# Fitting a Minibinder to a Pinirhizobacter Antitoxin

A tryptophan sits between a pair of methionines and a cluster of acidic side chains on the helical surface considered here. The target is the antitoxin Xre/MbcA/ParS toxin-binding domain-containing protein from Pinirhizobacter, possibly just one domain of it, and a 74-residue minibinder meets it with two helices.

Target sequence: MPRIAASFESISREIERTSALRDAALLAGFEALEQRNVSLAQMVLMVFGDRRRAAQWMSQPQRALDGRTAWQALMDGDEEELWDALEQRQGGAELASRLRVEG

Starting binder: MIKKLKKAIEEIEDAVAFNLRKYTSIKKLAKDNSDDPEIVKILEKELARIRKNIKEDLEILFELEKEYEKAKKQ

Predicted complex (target, then binder):
């Protein structure tokens, strides 16, 4: 079993390396969104409360977008559908509001 | 200075949340009256106005958060 464990350690290390590269690209993409459409970027940030989660969400396929990512919806010109999807996720904004009330 | 910025941020976030609830209510009303084109037209105009106000407030929020972070570093 030690050779299998070492092999899984190598796989885990490579996945972590590529994940870090992916996360950096996602954050750079989110910065580009802030420069091109600040209100939409701010809406995503408000819904998720965290820049990394917001950036990750932009690249995840969404059922509300017919299986597209938010980036794909924007490329298709469907910004209104993206706004609608973000409104439906008000639950994340609800958590942020609870933290503000406590503070 | 930081207290004023934090309060302004909270007020803008509250305004956005209020307008999101209003948007949702009017969108439902438009769906409920979908068989009357004149009512739908009026409601869609109001939805557009509310969305515009939300976008403007989010732009203000972005600038306030930038100022808040700058003030924290001083």

All structures and effects on binding are computed, and none has been measured. Each trial edits the reference, meaning the best design so far, and is judged against it.

## Nonpolar contacts along both helices

Trial 1 makes the edit F62L in helix 2, and the predicted effect is strongly negative. The binder's F62 rests against the target's E34 and V38, whereas the leucine variant cannot be placed reliably on the target. Leucine is also hydrophobic, so the ring's reach or broad face probably matters. F62 stays.

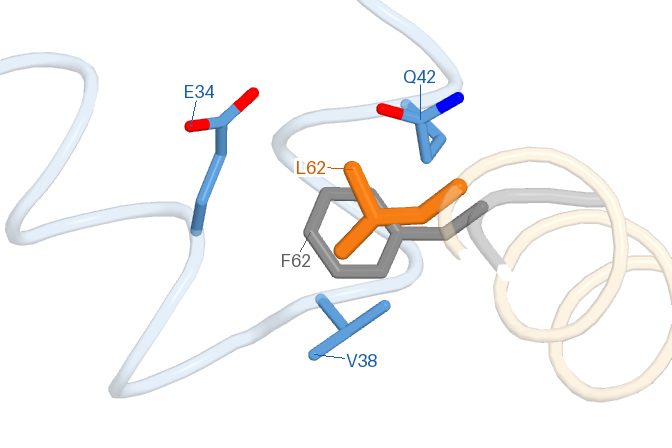
F62L beside target E34, V38 and Q42, with the old side chain gray, the new one orange and the target's residues blue. The close-ups each come from a single predicted structure, whose polar contacts are dashed; the text follows the consensus of the predictions, so the two can differ.

Trial 2, L20I in helix 1, has a positive predicted effect. Isoleucine keeps leucine's contacts with target M43 and E87 and adds Q90, while binder Y23 gains a hydrogen bond to target E80. Branching closer to the backbone may suit this surface better. The variant becomes the reference.

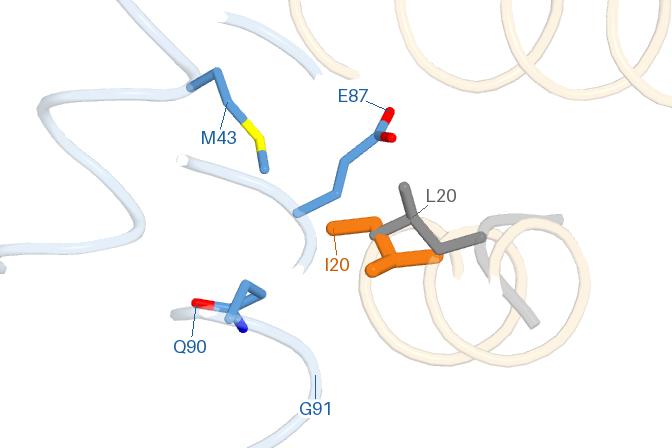
L20I with target M43, E87, Q90 and G91.

For trial 3, L58G in helix 2, the predicted effect is strongly negative. Binder L58 nestles among target S39, Q42, M43 and the tryptophan, W83; with glycine, no dependable binding arrangement emerges. Removing the side chain probably leaves a cavity, and glycine may also loosen the helix. The edit is dropped.

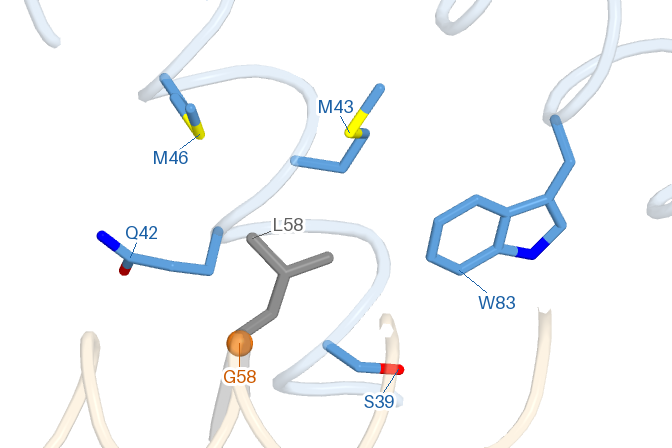
L58G laid onto the earlier design's pose, with target S39, Q42, M43, M46 and W83.

Trial 4 introduces L61I, one turn farther along, with a neutral predicted effect. Either isomer lies against target Q42, and a new contact between binder E59 and target S39 brings no evident advantage. The reference keeps L61.

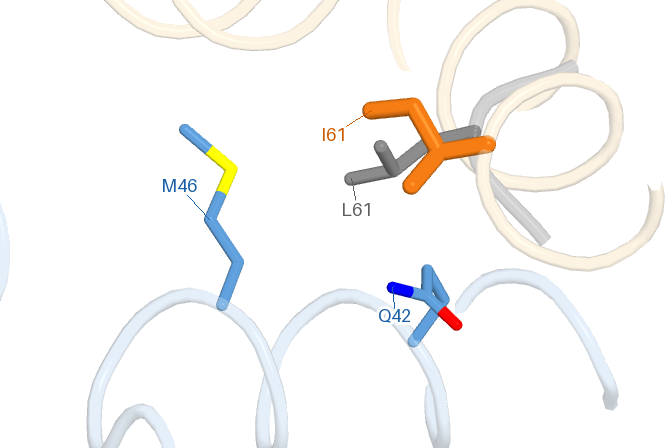
L61I near target Q42 and M46.

In trial 5, I20M, the predicted effect is negative. Methionine still meets target M43 and Q90 but loses E87, and the hydrogen bond from binder Y23 to target E80 disappears. A flexible, unbranched chain seems to fit less well than compact isoleucine, which is retained.

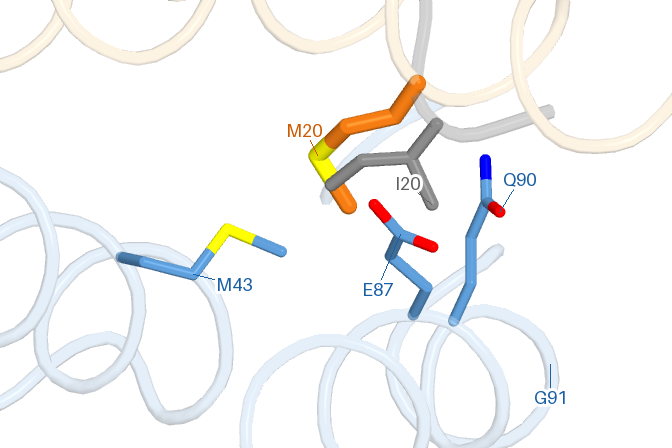
I20M among target M43, E87, Q90 and G91.

## Helix 1 and the charged contacts

Trial 6 makes the edit D14E in helix 1, and its predicted effect is neutral. Aspartate only grazes target R98, and glutamate finds no lasting partner, so this acidic position appears to contribute little. D14 remains.

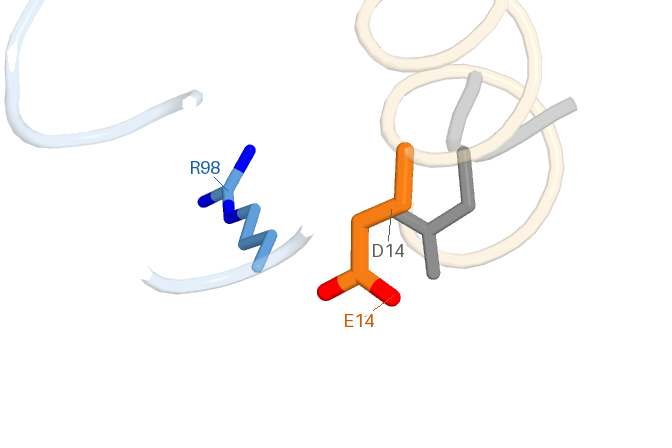
D14E near target R98.

Trial 7 combines E13K, A17Y and T24L, all in helix 1, for a positive predicted effect. Binder E13 lies against target M46, which K13 only brushes. Y17 turns alanine's glancing contacts with target M46 and Q90 into real packing, and L24 reaches target E87 and Q88 where threonine has no consistent contact. The larger surfaces at 17 and 24 plausibly explain the gain, although no edit is isolated. All three enter the reference.

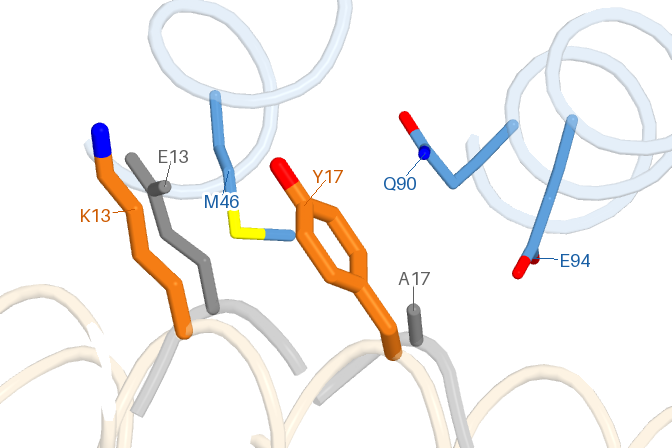
A17Y and E13K with target M46, Q90 and E94.

Trial 8 combines R21N, L24Q and R51Y, and the predicted effect is strongly negative. In the reference, binder R51 on helix 2 forms salt bridges with target E80, D84 and E87 while leaning on W83. Binder L24 covers target E87 and Q88, and binder R21 sits near the like charge of target R98. The variant has no reliable placement. Tyrosine cannot replace arginine's charge, which is a likely cause, but the other edits may share the blame. None is kept.

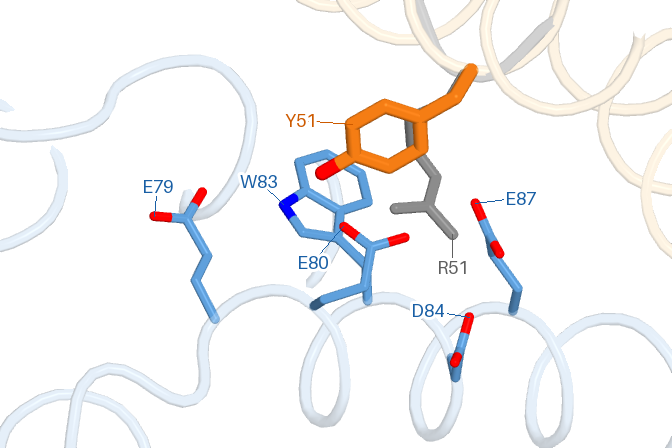
R51Y laid onto the earlier design's pose, with target E79, E80, W83, D84 and E87.

With Y17R, R21Y and L61Y, trial 9 has a negative predicted effect. Binder Y17's packing against target M46 and Q90 gives way to an arginine that skims Q90 and E94. Y21 removes the positive charge near target R98 but finds no stable contact, and position 61 trades target Q42 for M46. Losing the ring at 17 may outweigh any electrostatic relief, though the edits cannot be separated. The reference stands.

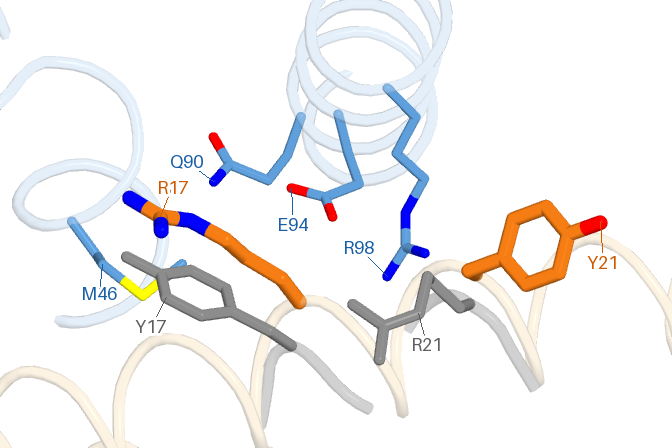
Y17R and R21Y with target M46, Q90, E94 and R98.

## The loop and helix 2

Trial 10 brings together S34P in the loop and K66Q and E67A in helix 2; the predicted effect is neutral. None of these positions holds a steady contact with the target before or after, which probably explains the indifference. The edits are not carried forward.

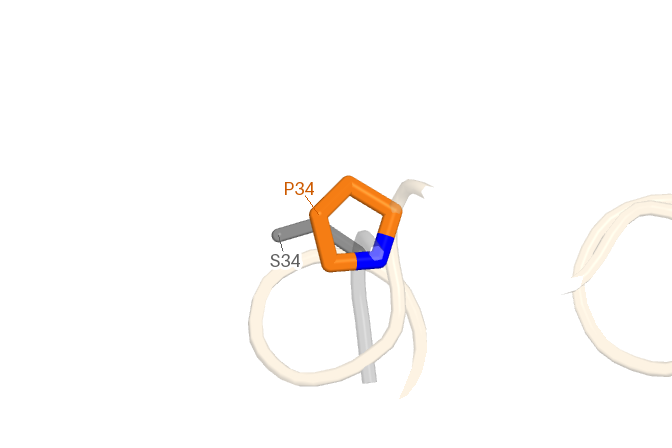
S34P, with no target residue close enough to be drawn.

The edit in trial 11 is L58T, and its predicted effect is strongly negative. Leucine's seat among target S39, Q42, M43 and W83 gives way to an uncertain complex. Threonine is shorter, more polar and less comfortable in a helix, so, like glycine, it probably fails to fill the space. L58 stays.

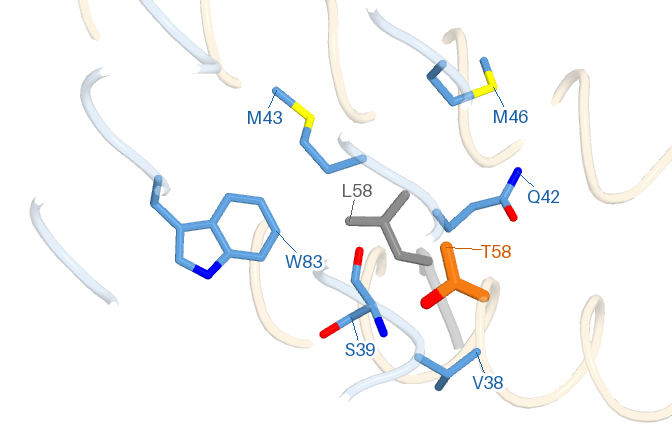
L58T among target V38, S39, Q42, M43, M46 and W83.

Trial 12 applies I20Y, R51G and L58Y, with a strongly negative predicted effect. It replaces the isoleucine against target M43, E87 and Q90, the arginine at the acidic cluster and the leucine beside target W83, and no trustworthy arrangement remains. Crowding by the tyrosines and loss of the salt bridges are both plausible causes. The set is discarded.

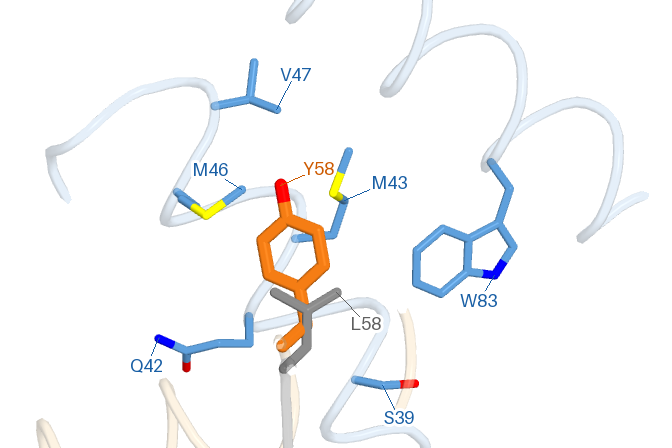
L58Y laid onto the earlier design's pose, with target S39, Q42, M43, M46, V47 and W83.

Trial 13 tests L58H alone, and the predicted effect is again strongly negative. Histidine offers bulk to the hollow between target S39, Q42, M43 and W83, yet the variant cannot be positioned with confidence. Taken with the other replacements for L58, this suggests that the site needs an aliphatic shape as well as volume. The reference is unchanged.

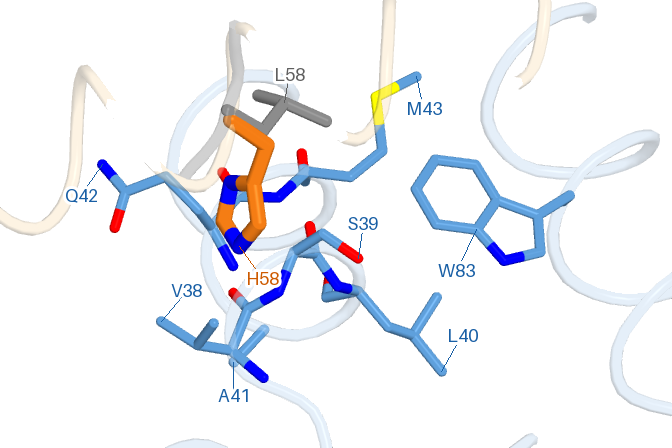
L58H laid onto the earlier design's pose, with target residues including S39, Q42, M43 and W83.

## Around the acidic cluster

Trial 14 tests Y23S in helix 1, and the predicted effect is positive. Tyrosine lies against target E87, whereas serine hydrogen-bonds to it. New salt bridges also join binder K27 to target E87 and binder K55 to target E80. A small polar residue may give these lysines room to approach the acids. S23 joins the reference.

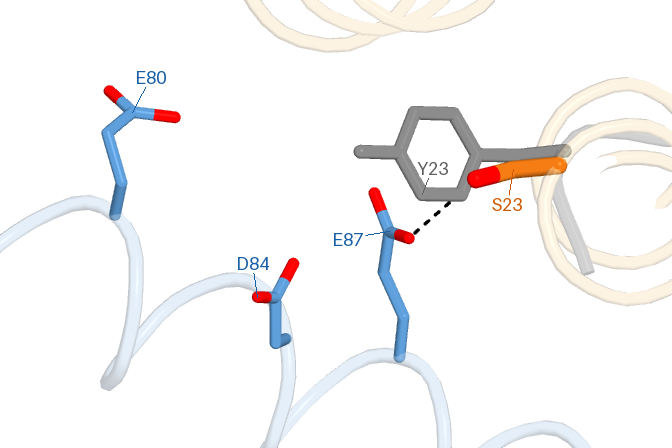
Y23S facing target E80, D84 and E87.

For I20V, R21A and R51P, the edits of trial 15, the predicted effect is strongly negative. Valine shortens the side chain facing target M43, E87 and Q90. Alanine removes binder R21, which by now forms a salt bridge with target E94, though still near R98. Proline gives up binder R51's salt bridges, its packing against target W83 and its hydrogen bond to the backbone of target E80, and may distort helix 2. No convincing complex results. R51P is the leading suspect, but it is not isolated, and all three edits are dropped.

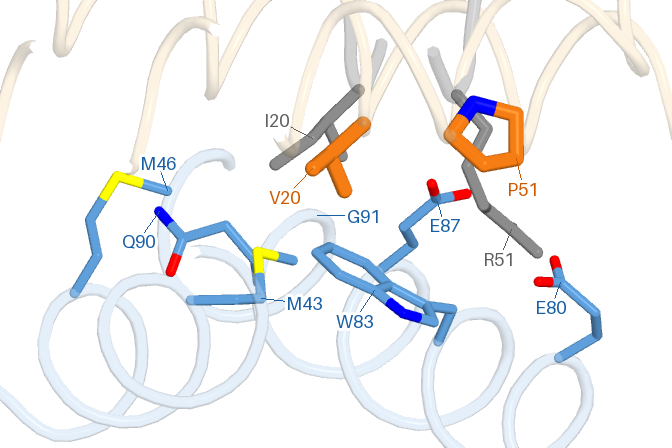
R51P and I20V laid onto the earlier design's pose, with target residues including M43, E80, W83, E87 and Q90.

## The C-terminal stretch of helix 2

Trial 16, E65N, is neutral in its predicted effect. Binder E65 hydrogen-bonds to target Q42, which the shorter asparagine scarcely reaches. The bond seems dispensable, perhaps because water competes for polar groups at the rim. The reference keeps E65.

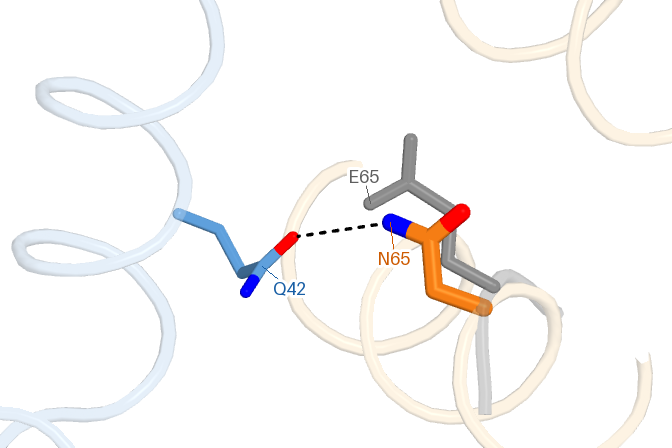
E65N next to target Q42.

In trial 17 the edit is E69A, and the predicted effect is also neutral. Neither side chain engages the target steadily. The hydrogen bond between binder E65 and target Q42 is lost, again at no apparent cost. E69 is retained.

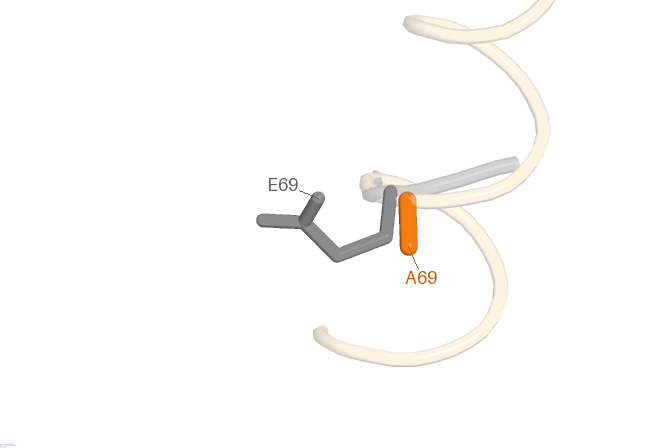
E69A, with no target residue near enough to be shown.

Trial 18 reverses a charge with E65R, for a neutral predicted effect. Arginine hydrogen-bonds to target Q42 as glutamate does, which is reasonable because an amide can both donate and accept. Binder L61 loses its contact with that glutamine without evident penalty. The reference holds.

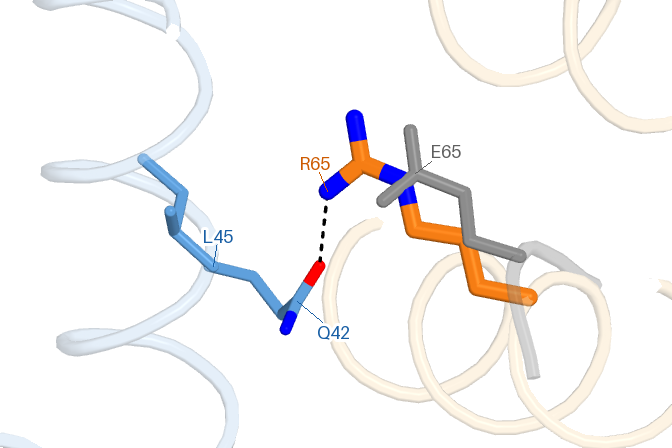
E65R with target Q42 and L45.

## The interface as a whole

The best design is that of trial 14, carrying E13K, A17Y, L20I, Y23S and T24L. Relative to the start, their combined predicted effect is strongly positive, and the interface is modelled with confidence.

Final binder: MIKKLKKAIEEIKDAVYFNIRKSLSIKKLAKDNSDDPEIVKILEKELARIRKNIKEDLEILFELEKEYEKAKKQ

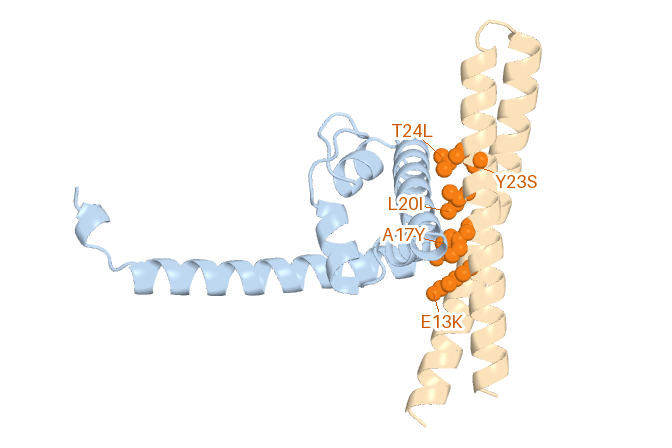
The whole final complex, with the target pale blue, the binder pale orange and the side chains that differ from the start as orange spheres.

On binder helix 2, the predictions favor leucine at 58, seated among target S39, Q42, M43, M46 and W83, and phenylalanine at 62, against target V38 and Q42. They also appear to favor arginine at 51, bridging target E80, D84 and E87, although that residue is only ever changed alongside others.

On helix 1, they favor isoleucine at 20 over leucine or methionine, and a small hydrogen-bonding serine at 23, with binder K27 and, from helix 2, K55 pairing with the target's acids. Tyrosine at 17 and leucine at 24 extend the packing and are supported as a group with K13. Binder positions 14, 34, 65, 66, 67 and 69 tolerate the edits tried, and 61 accepts isoleucine.

The predictions argue against glycine or polar residues at 58, against shrinking the ring at 62 to leucine, and against combinations that remove the charge at 51 or the ring at 17. Overall, they favor closely fitted nonpolar side chains over the target's methionines and tryptophan, with positive charges facing its acidic cluster.